# Substitutions in a minibinder against a hemerythrin family protein

The binder covers a mostly helical surface of a hemerythrin family protein from Sulfuritalea sp., where exposed leucine, tyrosine and methionine side chains lie among acidic and basic ones. All structures and binding outcomes here are computed, and none has been tested by experiment.

Target sequence: MNHDLLLGLPEIDSEHRALFAQLDRLIGKPQSHSVAEPFSEILSQLGRQIDAHFVSEESLLKACDMPPEELAEHMSAHEEILEQYTRLNLDLMAGKAIGQQSILKMVRGWIVDHVHQYDSRIRQYVSLSEEQ

Starting binder, 73 residues: SKKKKEISKILISIILLLLEVIAENSIDEEARKQAEELAEAVKSGKYKNWSISSLIYIVIELFFLVVRKIKRR

In silico complex, binder last:
Amino acid sequence: MNHDLLLGLPEIDSEHRALFAQLDRLIGKPQSHSVAEPFSEILSQLGRQIDAHFVSEESLLKACDMPPEELAEHMSAHEEILEQYTRLNLDLMAGKAIGQQSILKMVRGWIVDHVHQYDSRIRQYVSLSEEQ
Amino acid sequence: SKKKKEISKILISIILLLLEVIAENSIDEEARKQAEELAEAVKSGKYKNWSISSLIYIVIELFFLVVRKIKRR
Repeated sequence: MNHDLLLGLPEIDSEHRALFAQLDRLIGKPQSHSVAEPFSEILSQLGRQIDAHFVSEESLLKACDMPPEELAEHMSAHEEILEQYTRLNLDLMAGKAIGQQSILKMVRGWIVDHVHQYDSRIRQYVSLSEEQ
Repeated sequence: SKKKKEISKILISIILLLLEVIAENSIDEEARKQAEELAEAVKSGKYKNWSISSLIYIVIELFFLVVRKIKRR
């Protein structure tokens, strides 16, 4: 996992690490005989993992001193990713031909951009528990 | 068989119901249109020849999409 994506928040960093490790493993190891379905068990599991992560992160955000408008903006950013996931699923159910590698890289990009743009700001409102 | 055709009809009806819920609860106009277009395709027979297991998988995935939308209302 990229060091510049670490927030210094052990629980959140662990969840990001697990999600990126799963995505990188899937991207580096194409499933040649599982791509025939309109949507796959892999994408379904990723969507549930992403939703669970956002719930966990939102609990942290609500517990810290983040200003209400910034909290709402962050939660809106989560909703936008989940809407993109919804649109992707509907496209695949409709039979749109999108390669598994393209899907995985797209999802990875959504998360990387979110971490850089929004999660990077969490640190200022949450004391680092293991200050060195 | 007749039992398989009956089960398929039930699953397709559930799929149509879940798509209606997604469309009614989508803030994004594009997602609403996609759900409505898929529902029309399903009514026109898109999933007519799919296996029971594939139909169940679609039901499960749509159910999770619906649950997420309701949870975040």

Each variant is built on the current lead, the best design so far, and compared with it.

## 1. Position 57

Isoleucine in place of Tyr57, in the binder's third helix, ranks worse. The tyrosine rests against the target's Glu41 and hydrogen-bonds to it, a bond isoleucine's side chain cannot make. That loss may matter, but the variant has no reliable docking position to inspect.

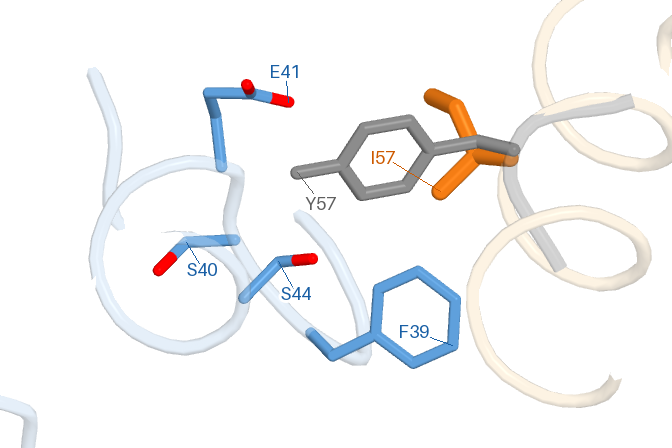
Isoleucine in place of Tyr57 near target Ser40 and Glu41, overlaid on the earlier pose, with the old side chain gray, the new one orange and target residues blue. Each close-up shows one of several predicted models, with close polar atoms joined by dashes; the discussion ignores those that don't recur across predictions.

## 2. Positions 58, 61 and 68

Threonine in place of Ile58, leucine in place of Glu61 and glutamate in place of Arg68 together rank lower. The binder docks differently: position 61 loses its hydrogen bond to the target's Ser44, and Thr58 and Leu61 only graze the surface. Glu68 lies near the target's Glu79, where repulsion is plausible, though no single substitution can be blamed.

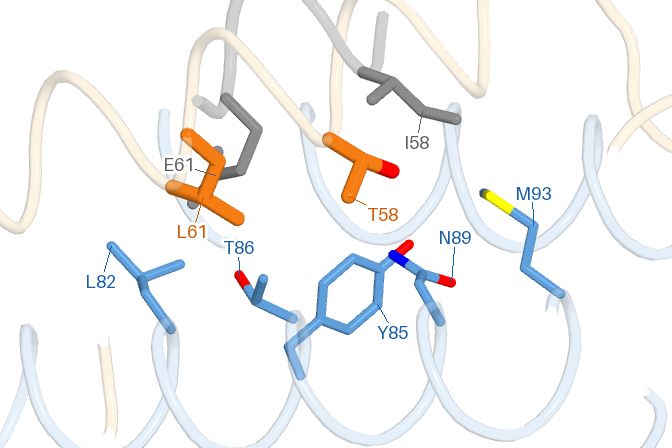
Leu61 and Thr58 near target Leu82, Thr86 and Met93, with the old binder overlaid on the new pose.

## 3. Position 68

Leucine in place of Arg68 is predicted to improve binding greatly. The arginine lies against the target's Asp51 and Leu82 without forming a salt bridge. Leucine keeps both contacts and adds the target's Tyr85, which the binder's Phe64 now also reaches. A compact nonpolar side chain probably suits this patch better than a long charged one. Although the binder's Tyr57 lets go of target Glu41, this variant becomes the current lead.

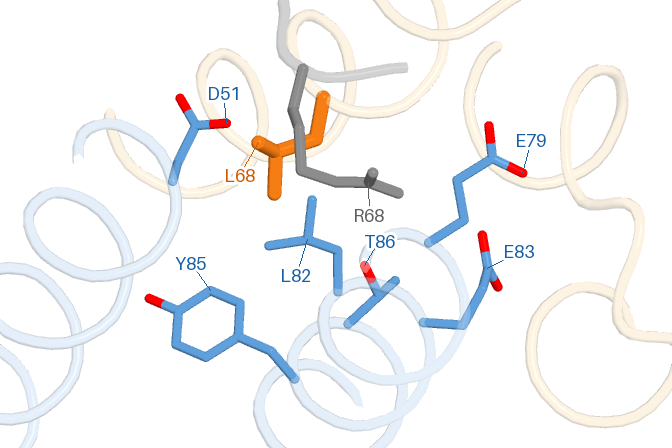
Leucine in place of Arg68 beside target Asp51, Leu82 and Tyr85.

## 4. Position 61

With aspartate in place of Glu61, the ranking is about the same. The shorter acid still bonds to the target's Ser44 and touches Met93, but gives up the Arg48 salt bridge, the Tyr85 hydrogen bond and the Asn89 contact. Those extra links appear dispensable here. The lead keeps glutamate.

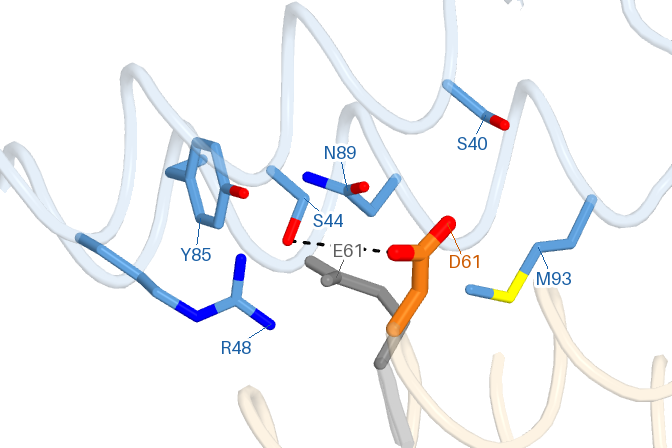
Aspartate in place of Glu61 among target Ser44, Arg48, Tyr85 and Met93.

## 5. Positions 57, 65 and 72

Glutamine in place of Tyr57, phenylalanine in place of Leu65 and tyrosine in place of Arg72 rank far worse, with no dependable binding arrangement. In the lead, these positions meet the target at Ser40, at Tyr85 and Thr86, and at Asp51, Glu58 and Leu82, respectively. Losing Arg72's salt bridges or crowding the Leu65 site could each contribute.

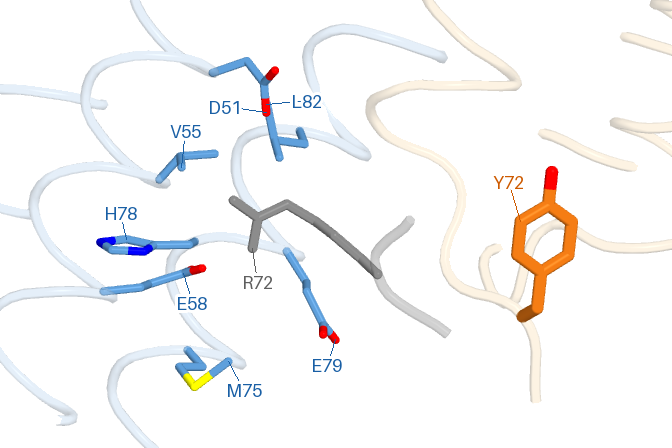
Tyrosine in place of Arg72 near target Asp51, Glu58 and Leu82, overlaid on the earlier pose.

## 6. Position 72

Isoleucine in place of Arg72 is predicted to impair binding severely. Arginine pairs with the target's Asp51 and Glu58 while lying against Leu82. Isoleucine makes no lasting contact, and the binder's Lys71 also loses its salt bridge to target Asp51. This acidic patch seems to call for reach and positive charge.

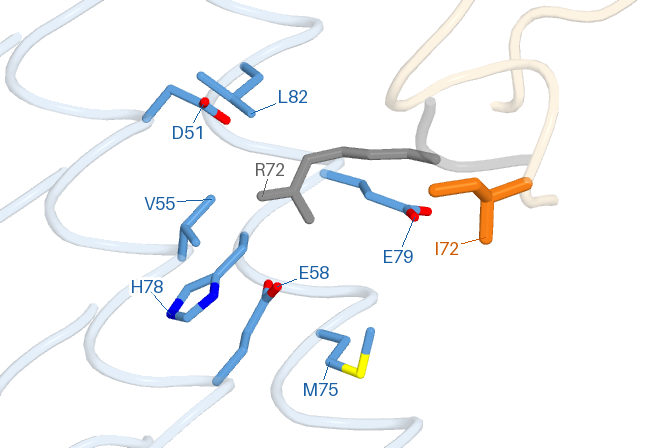
Isoleucine in place of Arg72, with target Asp51, Glu58, Glu79 and Leu82.

## 7. Positions 54, 57 and 61

Tyrosine in place of Ser54, glutamine in place of Tyr57 and aspartate in place of Glu61 leave the ranking essentially unchanged. Tyr54 brushes the target's Leu92 and Met93, Gln57 finds no steady partner, and Asp61 retains only target Met93. Meanwhile, the binder's Tyr47 takes over from Lys46 in holding target Ala94. Tyr57 looks replaceable in this setting, but the lead stays as it is.

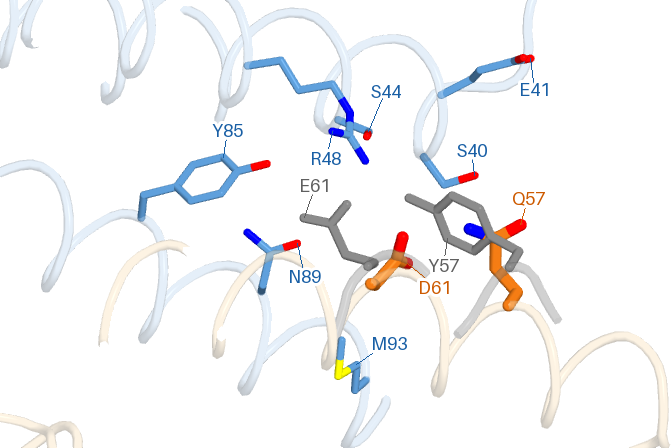
Asp61 and Gln57 in place of Glu61 and Tyr57, near target Ser40, Ser44 and Met93.

## 8. Positions 35, 57 and 61

A variant with isoleucine in place of Ala35, arginine in place of Tyr57 and tyrosine in place of Glu61 ranks much lower. Its placement on the target is uncertain. Ala35, in the second helix, only skims the target's Leu90, while Glu61 pairs with target Arg48. Added bulk or lost negative charge could be responsible.

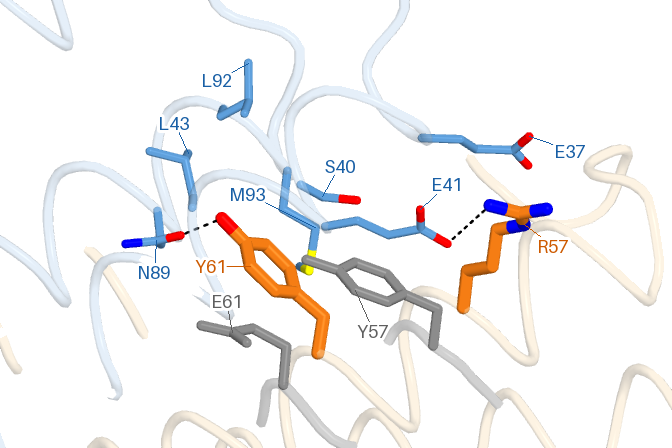
Tyr61 and Arg57 in place of Glu61 and Tyr57, with target Ser40, Glu41, Asn89 and Met93.

## 9. Positions 62, 64 and 68

Arginine in place of Leu62, glutamate in place of Phe64 and glutamine in place of Leu68 are predicted to impair binding sharply. No convincing complex emerges. The original side chains cover the target's Met93, Gly47, Tyr85 and Leu82, so making them all polar probably strips away much of the hydrophobic contact.

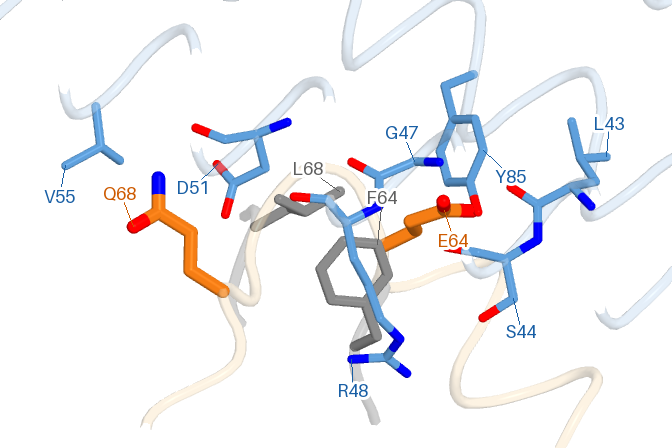
Glu64 and Gln68 near target Gly47, Asp51 and Tyr85, overlaid on the earlier pose.

## 10. Position 64

Isoleucine in place of Phe64 ranks far lower. The phenyl ring lies across the target's Gly47, Arg48 and Tyr85, whereas isoleucine hardly reaches Ser44 and Arg48. Glycine leaves room on a helix surface, which a broad ring presumably fills better than a short, branched side chain.

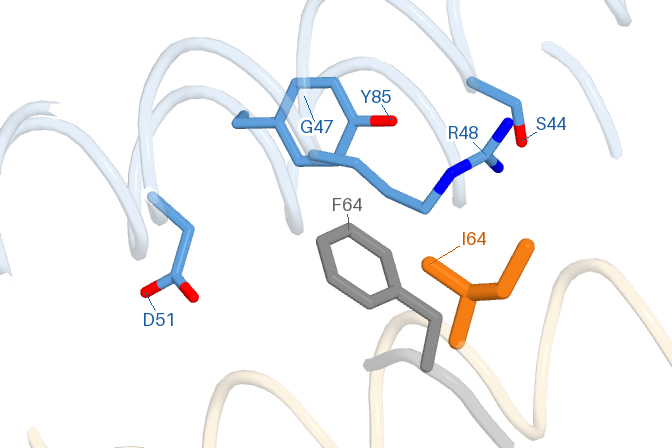
Isoleucine in place of Phe64 facing target Gly47, Arg48 and Tyr85.

## 11. Positions 34, 35 and 65

Methionine in place of Gln34, tyrosine in place of Ala35 and alanine in place of Leu65 rank much worse and yield no trustworthy docking. Gln34 hydrogen-bonds to the target's Asp91 and Arg87 backbone, a role methionine is ill suited to. Alanine offers less to target Tyr85 and Thr86, and tyrosine may crowd target Leu90. These effects cannot be separated.

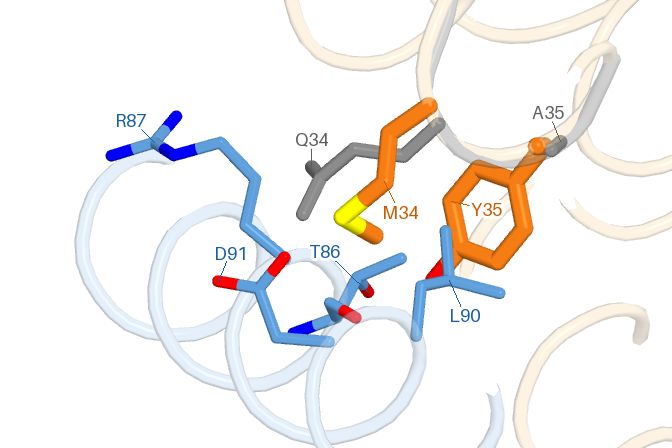
Met34 and Tyr35 near target Arg87, Leu90 and Asp91, overlaid on the earlier pose.

## 12. Positions 4, 22 and 60

Glutamate in place of Lys4, leucine in place of Ile22 and asparagine in place of Ile60 together rank higher. Position 4 has no steady target contact before or after. Leu22, in the first helix, settles against the target's Leu90, and Asn60 forms a backbone hydrogen bond with target Arg48, where the isoleucines had only fleeting contact. The binder's Glu61 also gains a hydrogen bond to target Asn89. The credit cannot be divided, and all three substitutions enter the current lead.

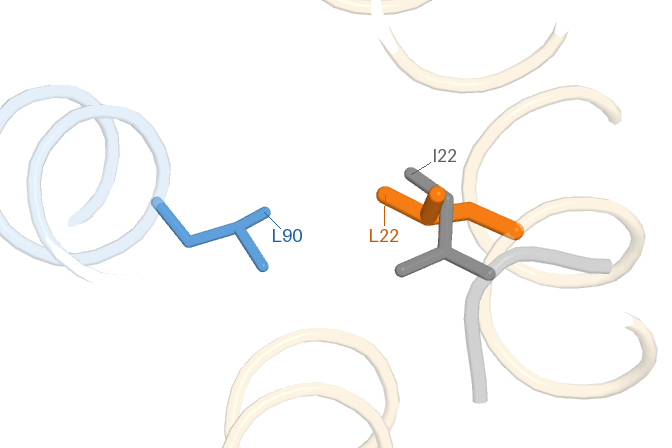
Leucine in place of Ile22 beside target Leu90.

## 13. Position 64

Methionine in place of Phe64 is predicted to impair binding substantially. It touches the target's Ser44, Arg48 and Tyr85 but misses Gly47 and Asp51, which the ring now covers. The binder's Asn60 and Glu61 also lose their bonds to target Arg48. A flexible hydrophobic chain appears to be a poor stand-in for the flat ring.

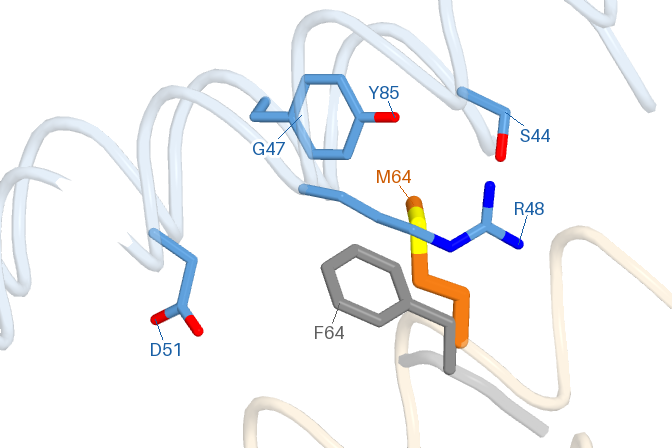
Methionine in place of Phe64 among target Ser44, Gly47, Arg48 and Tyr85.

## 14. Position 64

With threonine in place of Phe64, the design ranks far worse. Of the ring's contacts, only a glancing touch on the target's Arg48 remains, and the binder's Lys46 and Tyr47 release target Ala94 and Met93. Threonine is probably too small to fill the site.

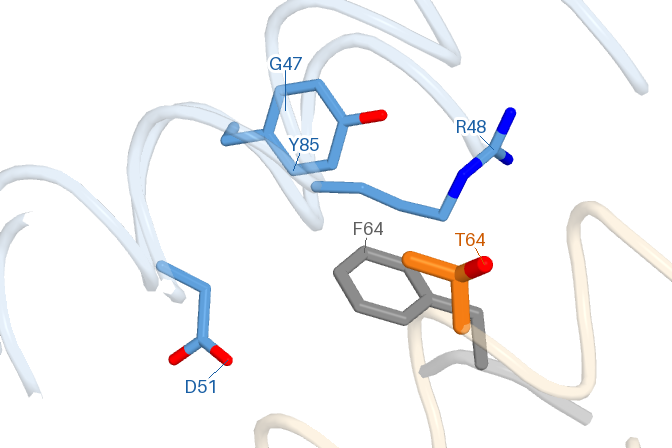
Threonine in place of Phe64 opposite target Gly47, Arg48, Asp51 and Tyr85.

## 15. Positions 46, 57 and 68

Isoleucine in place of Lys46, histidine in place of Tyr57 and tyrosine in place of Leu68 rank lower. Ile46, in a loop, still touches the target's Ala94 but loses the hydrogen bond to its backbone. His57 gains hydrogen bonds to target Ser40 and Glu41, and Tyr68 trades contact with target Asp51 for a bond to Glu83. The new bonds may not offset losses nearby, at target Asn89 and Thr86.

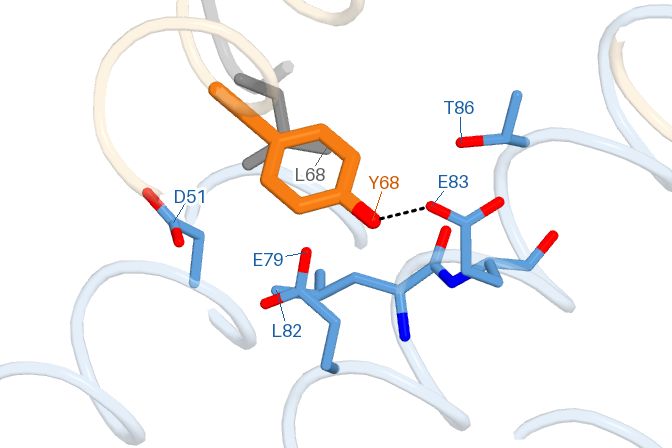
Tyrosine in place of Leu68 near target Asp51, Leu82 and Glu83.

## 16. Position 61

Arginine in place of Glu61 is predicted to impair binding heavily. It keeps contact with the target's Asn89 and Met93 but loses the bonds to Ser44, Tyr85 and Arg48. Since aspartate is tolerated without that salt bridge, the likelier problem is a bulky positive group near target Arg48.

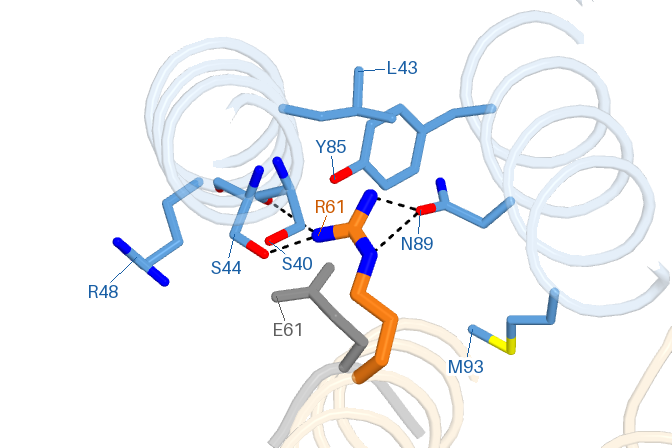
Arginine in place of Glu61 among target Ser44, Arg48, Tyr85 and Asn89.

## 17. Position 69

Methionine in place of Lys69 ranks about level with the current lead. Lysine's salt bridge to the target's Glu83 and hydrogen bond to Thr86 vanish, with nothing replacing them. The contacts do not explain this tolerance, though exposed charge pairs often contribute little. Lysine stays.

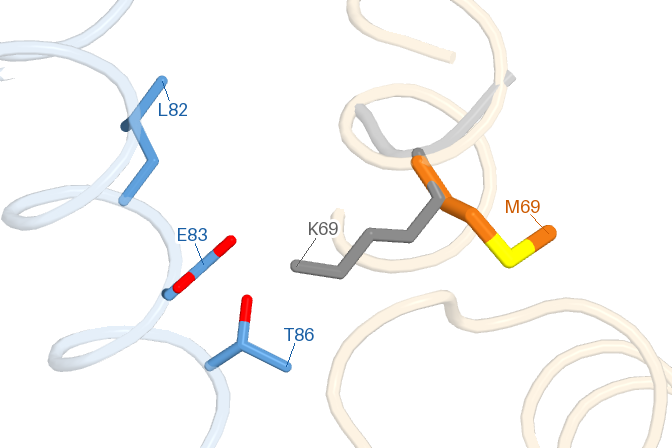
Methionine in place of Lys69 near target Leu82, Glu83 and Thr86.

## 18. Positions 61, 64 and 72

Lysine in place of Glu61, isoleucine in place of Phe64 and histidine in place of Arg72 rank worse. The binder shifts to another pose, where Lys61 pairs with the target's Asp51 and touches Thr86. Ile64 and His72 hold no steady contact, so the new pairing apparently fails to replace the ring's packing and the original salt bridges.

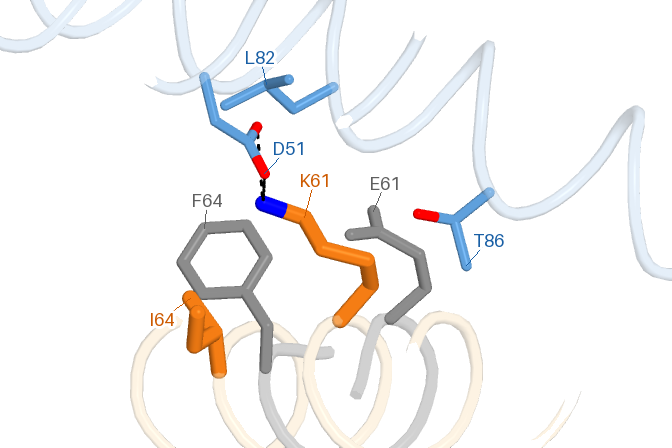
Lys61 and Ile64 with target Asp51, Leu82 and Thr86, the old binder overlaid on the new pose.

## What this target wants from a binder

The best design is variant 12, which carries Glu4, Leu22, Asn60 and Leu68. It ranks far better than the start and has a confidently predicted interface.

Final sequence: SKKEKEISKILISIILLLLEVLAENSIDEEARKQAEELAEAVKSGKYKNWSISSLIYIVNELFFLVVLKIKRR

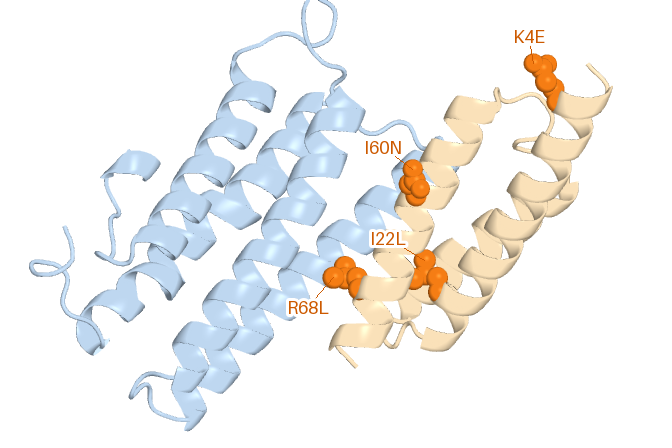
The final complex, with the target pale blue, the binder pale orange and side chains that differ from the start as orange spheres.

The predictions favor an interface carried by the binder's third helix. Position 64 wants phenylalanine over the target's Gly47, Arg48 and Tyr85. Position 68 favors leucine against target Leu82, position 72 arginine reaching target Asp51, Glu58 and Glu79, and position 61 an acid near target Ser44 and Arg48.

The binder's Leu22, Gln34, Leu62 and Leu65 extend the modelled interface along the target's Tyr85 to Met93 stretch, although none is tested alone. Lys69 appears more forgiving, as does Tyr57 once Leu68 is present.

The predictions argue against smaller or more flexible replacements for Phe64, a positive charge at position 61, and a short nonpolar residue at position 72.